# Fitting a Nanobody to a Strand and a Helix

How does a binder grip a surface where oily and charged side chains lie side by side? The DUF2969 domain-containing protein from Ligilactobacillus poses this problem along a strand edge and a neighboring helix. Covering nonpolar groups pays, but taking water away from charges has a cost.

Target sequence: MSKREKNIEILEVEKIVDNNTITELTTKDQEVIGRILQDGKRYIAELKNGETFRVSSQAEAMEILLREYHLHR

Starting nanobody: QVQLQESGGGLVQPGGSLRLSCAASGFDPDTTLMYWVRQAPEKGLEWVSTIELSEGTIYYKDSVKGRFTVSRDNAKNTLYLQMNSLKPEDAAQYYCATMDYYNPDKTYRGQGTQVTVSS

Folding the sequences together gives this model.
Amino acid sequence: MSKREKNIEILEVEKIVDNNTITELTTKDQEVIGRILQDGKRYIAELKNGETFRVSSQAEAMEILLREYHLHR
Amino acid sequence: QVQLQESGGGLVQPGGSLRLSCAASGFDPDTTLMYWVRQAPEKGLEWVSTIELSEGTIYYKDSVKGRFTVSRDNAKNTLYLQMNSLKPEDAAQYYCATMDYYNPDKTYRGQGTQVTVSS
Repeated sequence: MSKREKNIEILEVEKIVDNNTITELTTKDQEVIGRILQDGKRYIAELKNGETFRVSSQAEAMEILLREYHLHR
Repeated sequence: QVQLQESGGGLVQPGGSLRLSCAASGFDPDTTLMYWVRQAPEKGLEWVSTIELSEGTIYYKDSVKGRFTVSRDNAKNTLYLQMNSLKPEDAAQYYCATMDYYNPDKTYRGQGTQVTVSS
């Protein structure tokens, strides 16, 4: 099993695009993980490949993005 | 079956410390992500930190990195969240949760433990 960085800080950068708040997620090494968009009281997790998942919380959106990121590292 | 039980919450002054525990069993650590999430009053669940158990990789929200530390004791099947330099905005119900990263429908969350930060 290959060794990888053990402690990874996730940077959350909020942006406003067309009056919508978007949270873009990266590592400190500038690797893009994905985006979280707020849609009213719900959230959309957007993968790098453009695939989306509609969820009920920021935490669920993050869990989906981190799972996908971990699987493809 | 998966069992999760959080403990260790309490009342602390700003700048103080608490250590949360999550007694966890019933899942394969080689395929499991464990998360700490939190919920403040009238707010949604917010992600705090994730540990991938097979390799020990830990992900932190940037606002807690350097203040919060995740660790585990494999002999006791216990995950810890050491919280230092606590701020009023850290006050929340804290939950541990699991997700199997090959079977994402297999997610579980405990009942939570309350962290209150006040002067």

Every structure here, and every verdict on whether binding rises, falls or holds, is computed rather than measured. Each mutant is compared with its parent, the best design so far.

At the start, binder residues 58, 60 and 62 pair with the target strand through their backbones, while binder Trp47 and Tyr59 touch both strand and helix.

## 1. Glu52Phe

Is Glu52Phe positive, negative, or null for affinity?

Prediction: Positive, most likely.

In the binder's CDR2 loop, glutamate rests against target His70. Phenylalanine keeps that contact and adds target Arg67, probably because a flat, nonpolar ring lies well along arginine. This mutant becomes the parent.

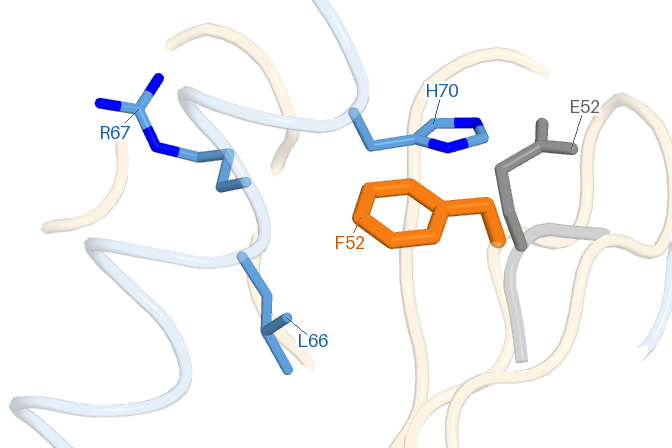
Glu52Phe, with the old side chain gray, the new one orange, and target Leu66, Arg67 and His70 blue. Each close-up shows one of several predicted models, with close polar atoms joined by dashes; the text counts only contacts that most of the models share.

## 2. Leu33Gln + Tyr59Met

If we make Leu33Gln + Tyr59Met, do we lose affinity?

Prediction: Yes, affinity falls.

In CDR1, Gln33 adds hydrogen bonds to target Glu63. In CDR2, Met59 still touches target Ile8, Ile10, Leu66 and Tyr69, but gives up tyrosine's packing and hydrogen bond with His70. That loss may outweigh the gains, though the mutations cannot be judged separately.

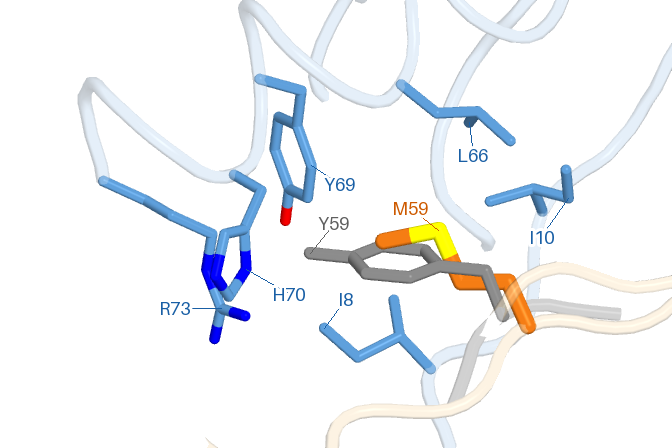
Tyr59Met among target Ile8, Ile10, Leu66, Tyr69 and His70.

## 3. Ile58Tyr

Does Ile58Tyr make the nanobody a weaker binder?

Prediction: Yes, weaker.

This CDR2 residue keeps its backbone hydrogen bonds to target Lys6 and Ile8, and the ring adds contact with target Glu5 and Asn7. The contacts do not explain the decline. Perhaps isoleucine, branched close to the backbone, better supports an extended strand.

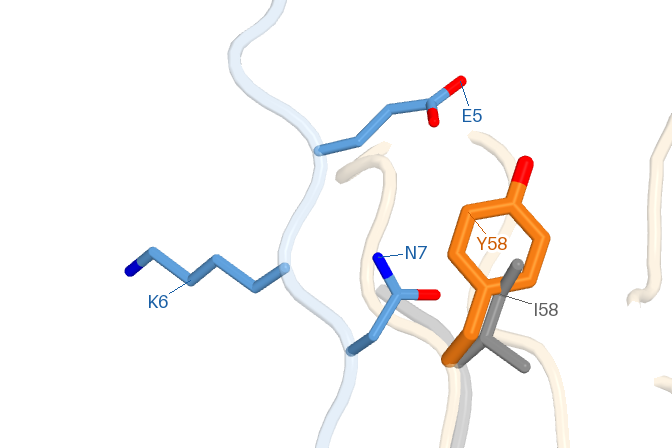
Ile58Tyr beside target Glu5, Lys6 and Asn7.

## 4. Ile58Asp

Compared with the parent, has Ile58Asp improved binding?

Prediction: No, binding has declined sharply.

Again the backbone bonds to target Lys6 and Ile8 survive, so the cause must be inferred. Aspartate is a poor strand former and may make the pairing conformation costly to hold.

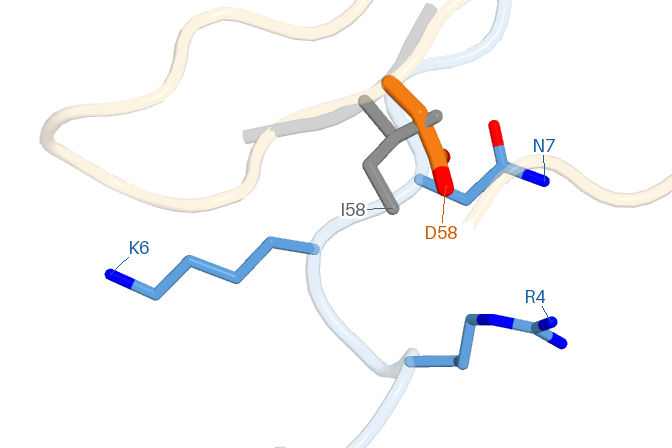
Ile58Asp beside target Arg4, Lys6 and Asn7.

## 5. Leu33Met + Tyr59Asp

Where does Leu33Met + Tyr59Asp stand relative to the parent in binding?

Prediction: Far behind.

In the parent, Leu33 touches target Arg67 and Tyr59 lies between strand and helix. The mutant cannot be placed reliably, so its contacts are unknown. A charge among target Ile8, Ile10 and Leu66 is a plausible culprit, but Leu33Met may contribute.

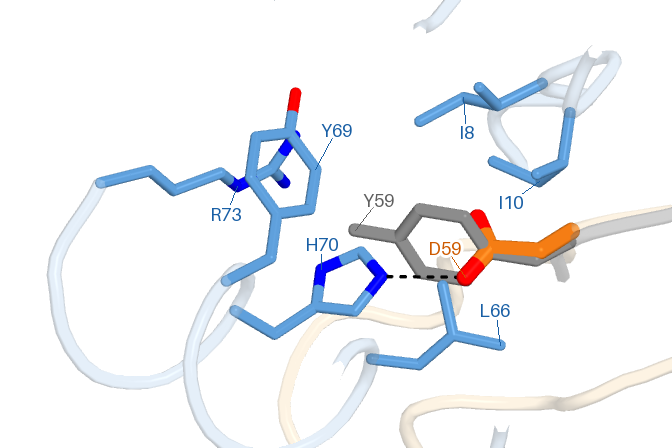
Tyr59Asp with target Ile8, Ile10, Leu66, Tyr69 and His70.

## 6. Tyr101Gln

How would you rate Tyr101Gln for affinity: positive, negative, or null?

Prediction: Null, most likely.

Glutamine at this CDR3 position preserves the backbone hydrogen bond to target Arg67 and the contact with Leu71. Neither seems to need a ring. The parent keeps Tyr101.

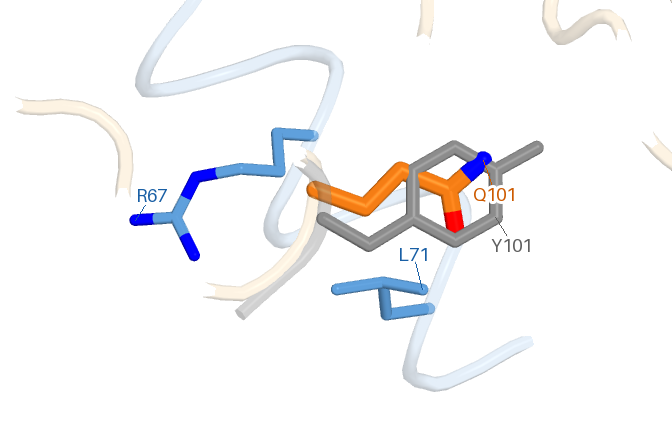
Tyr101Gln near target Arg67 and Leu71.

## 7. Phe52Tyr

Do we lose affinity with Phe52Tyr?

Prediction: Yes, it falls.

Tyrosine stays against target His70 and donates a hydrogen bond to the backbone of Arg67, but no longer packs against that arginine. Binder Trp47 also loses its bond to target Glu63. The new polar contact apparently fails to repay these losses.

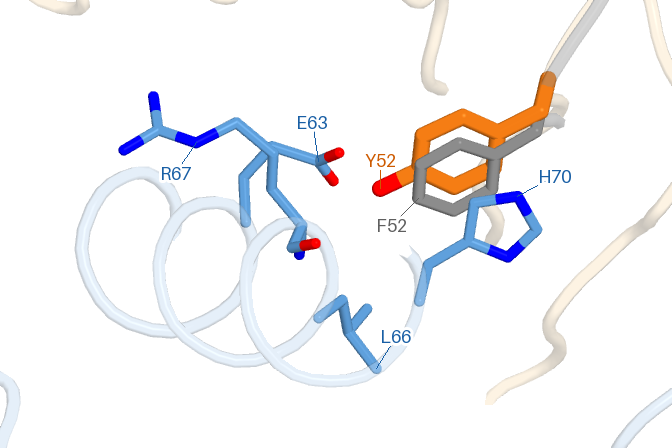
Phe52Tyr with target Glu63, Leu66, Arg67 and His70.

## 8. Phe52Glu + Ile58Met

Does Phe52Glu + Ile58Met give a weaker binder?

Prediction: Yes, a weaker one.

Binder Met58 maintains the backbone pairing, while Glu52 touches target His70 but lets go of Arg67. Undoing the first mutation could account for the decline, so methionine's own effect remains unknown.

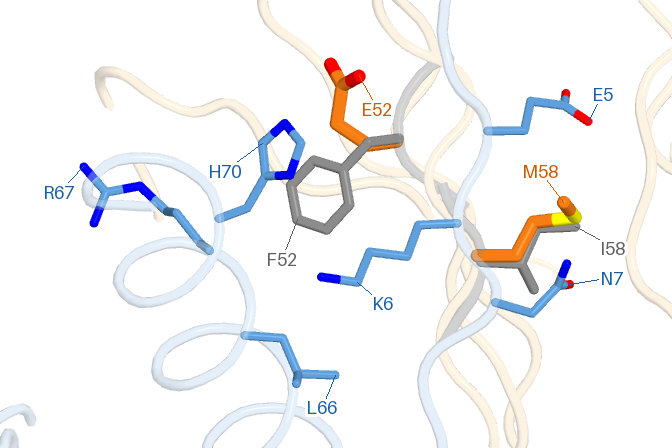
Phe52Glu + Ile58Met with target Lys6, Asn7, Arg67 and His70.

## 9. Tyr35His + Tyr59Thr

Has Tyr35His + Tyr59Thr improved on the parent's binding?

Prediction: No, binding has declined.

In CDR1, His35 touches target Glu63 as tyrosine does. Binder Thr59 bonds to the backbone of target Ile8 and still meets Ile8, Ile10 and Leu66, but misses Tyr69 and His70. Shorter reach is a likely cause, though this pair does not isolate it.

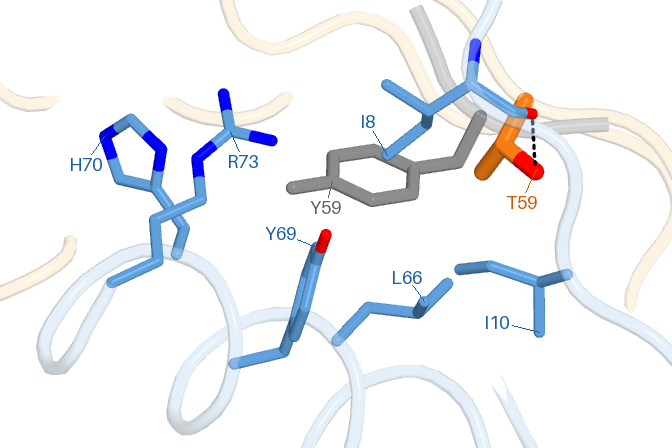
Tyr59Thr among target Ile8, Ile10, Leu66, Tyr69 and His70.

## 10. Glu55Asp + Gly56Glu

Where would you place Glu55Asp + Gly56Glu against the parent for binding?

Prediction: Ahead of it.

In CDR2, the shorter Asp55 gives up packing against target His70, keeps the hydrogen bond to it, and adds a backbone hydrogen bond to target Lys6. Binder residue 56 only grazes that lysine before and after, although a nearby negative charge may attract it. Neither mutation earns the credit alone, and both are carried forward.

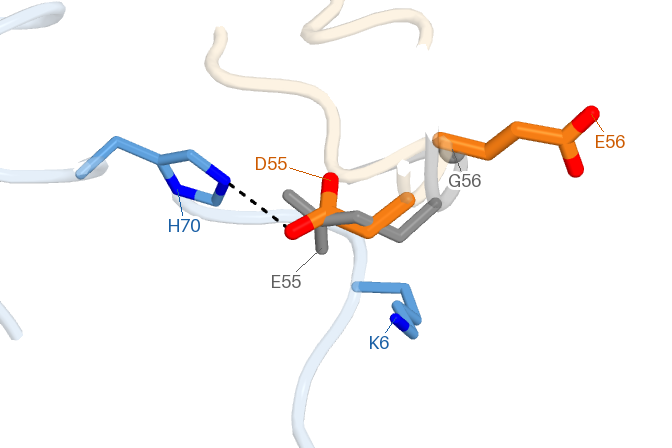
Glu55Asp + Gly56Glu near target Lys6 and His70.

## 11. Tyr35Phe + Thr50Ile

Is Tyr35Phe + Thr50Ile positive, negative, or null for affinity?

Prediction: Most likely null.

Binder Phe35 still meets target Glu63 without a hydroxyl. In CDR2, Ile50 trades threonine's hydrogen bond to that glutamate for contact with target Leu66. Gains and losses may cancel, and the parent stays.

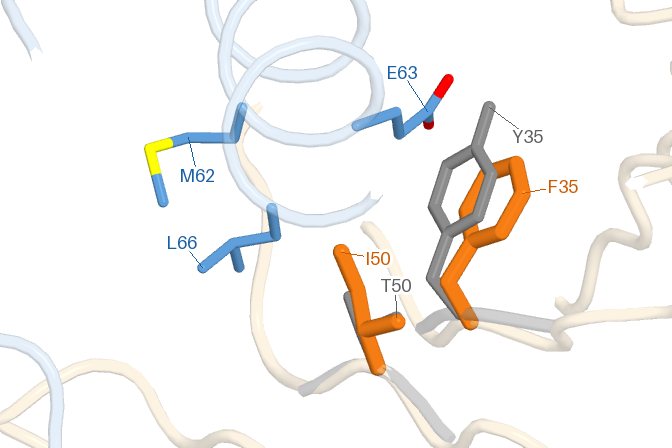
Tyr35Phe + Thr50Ile facing target Met62, Glu63 and Leu66.

## 12. Tyr59His

If we make Tyr59His, do we lose affinity?

Prediction: Yes, it falls steeply.

Histidine retains target Ile8, Ile10 and Leu66 and bonds to the Ile8 backbone. It loses tyrosine's packing against target Tyr69 and His70, along with hydrogen bonds to His70 and Arg73. Here position 59 changes alone, and the smaller ring seems unable to span the site.

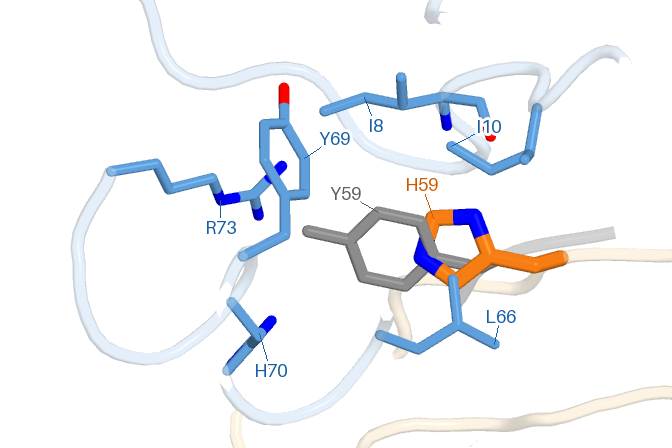
Tyr59His with target Ile8, Ile10, Leu66, Tyr69, His70 and Arg73.

## 13. Asp100Glu

Does Asp100Glu make this a weaker binder?

Prediction: No, binding is essentially unchanged.

Either acid at this CDR3 position scarcely reaches target Arg67. Lengthening a peripheral side chain while keeping its charge probably changes little. The parent retains Asp100.

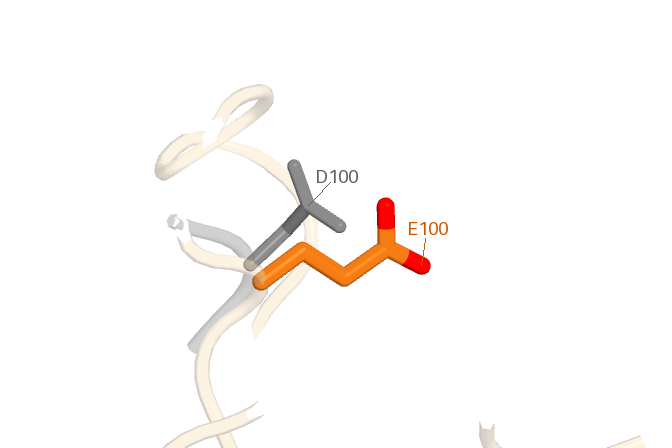
Asp100Glu, with no target residue near enough to be drawn.

## 14. Tyr59Ser

Set beside the parent, does Tyr59Ser show improved binding?

Prediction: No, binding has declined greatly.

No trustworthy arrangement of the complex emerges. Serine has a hydroxyl, but presumably cannot carry it out to target His70 or cover Ile8, Ile10 and Leu66 as tyrosine does.

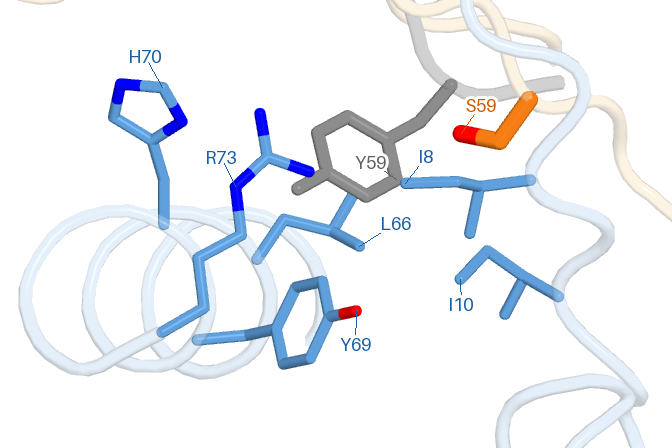
Tyr59Ser with target Ile8, Ile10, Leu66, Tyr69 and His70.

## 15. Phe52Glu

Where does Phe52Glu alone stand in binding, relative to the parent?

Prediction: Behind it.

Glutamate holds target His70 and loses Arg67, mirroring the first mutant. Binder Tyr101 picks up contact with that arginine, apparently without compensating. The preference for phenylalanine thus persists with binder Asp55 and Glu56 in place.

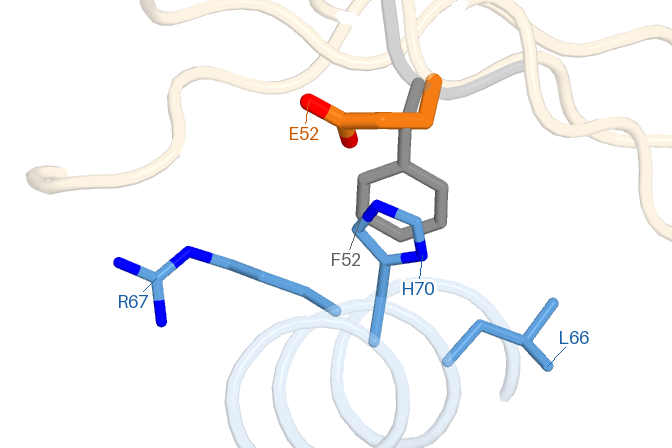
Phe52Glu beside target Leu66, Arg67 and His70.

## 16. Phe52Gln

Would you rate Phe52Gln positive, negative, or null for affinity?

Prediction: Negative, most likely.

Glutamine resembles glutamate without the charge, yet it too touches target His70 and misses Arg67. This suggests that the trouble is lost packing more than negative charge.

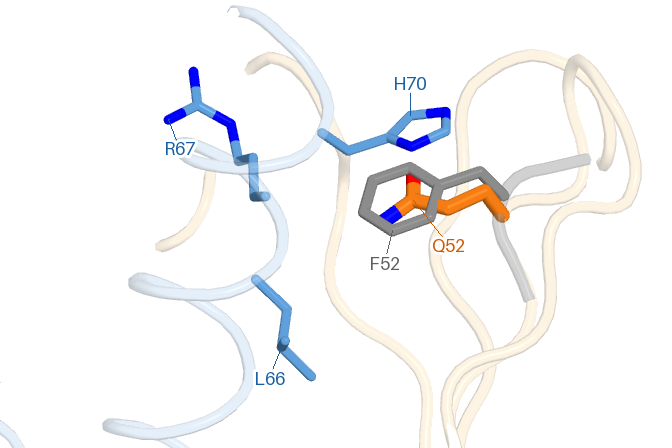
Phe52Gln beside target Leu66, Arg67 and His70.

## 17. Met99Ala

If we make Met99Ala, do we lose affinity?

Prediction: No, we gain it.

In CDR3, alanine still touches target Glu63. Binder Trp47 and Thr50 lose hydrogen bonds to that glutamate, while new ones involving backbone link binder Trp47 to target Gln58 and binder Asp62 to target Glu12. Less bulk may let the nanobody settle differently, though the contacts give no clear cause. This mutant becomes the parent.

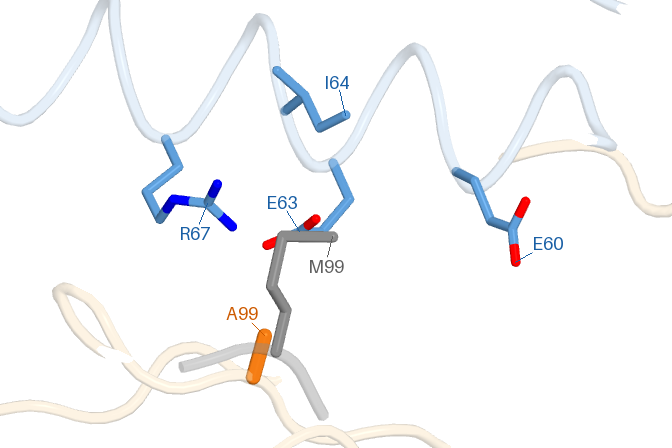
Met99Ala near target Glu60, Glu63, Ile64 and Arg67.

## 18. Thr50Val

Does Thr50Val weaken the binder?

Prediction: No, binding is about the same.

Valine rests against target Leu66, which threonine only brushes. In this parent, threonine has no hydrogen bond to target Glu63 to lose, so swapping hydroxyl for methyl probably matters little. Binder Thr50 stays.

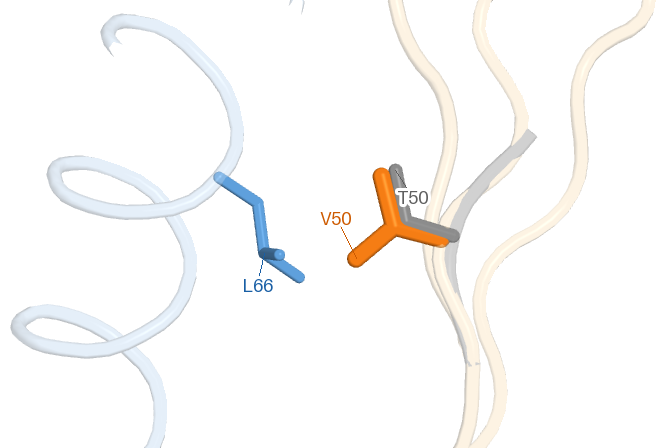
Thr50Val next to target Leu66.

## 19. Phe52His

Compared with the parent, has Phe52His improved binding?

Prediction: No, it has declined.

Histidine keeps target His70 but loses Arg67, and binder Tyr59 slips off target Leu66. Aromaticity alone appears insufficient when the ring is smaller and more polar.

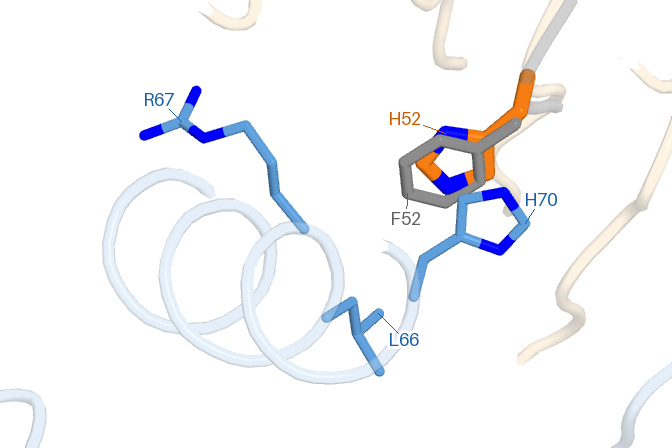
Phe52His beside target Leu66, Arg67 and His70.

## What does this target want?

The best design carries Glu52Phe + Glu55Asp + Gly56Glu + Met99Ala. Its interface is confidently modelled, and it is predicted to bind far better than the start.

Final sequence: QVQLQESGGGLVQPGGSLRLSCAASGFDPDTTLMYWVRQAPEKGLEWVSTIFLSDETIYYKDSVKGRFTVSRDNAKNTLYLQMNSLKPEDAAQYYCATADYYNPDKTYRGQGTQVTVSS

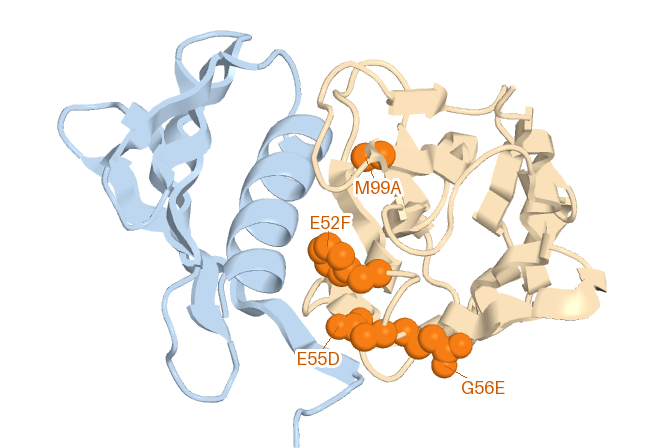
The final complex, with the target pale blue, the binder pale orange, and side chains that differ from the start as orange spheres.

The predictions favor a binder that holds strand and helix together. Binder Ile58, Tyr60 and Asp62 pair with the target backbone from Lys6 to Ile10, while framework Trp47 covers target Ile10, Ala59, Met62 and Leu66. Of these binder positions only 58 is varied, and isoleucine beats tyrosine and especially aspartate, even though the backbone bonds persist.

At binder position 59 they favor tyrosine, whose ring covers nonpolar side chains and whose hydroxyl reaches target His70. Histidine and serine are very costly, and every paired mutant lacking this tyrosine also falls behind. At binder position 52 they favor phenylalanine's nonpolar ring against target Arg67 and His70. They also favor a small alanine at 99, and Asp55 with Glu56, taken together, near target Lys6.

Binder positions 35, 50, 100 and 101 tolerate some substitutions without predicted gain. What the predictions warn against is shortening Tyr59, putting a poor strand former at 58, or trading Phe52 for a more polar side chain, even one that offers a new hydrogen bond.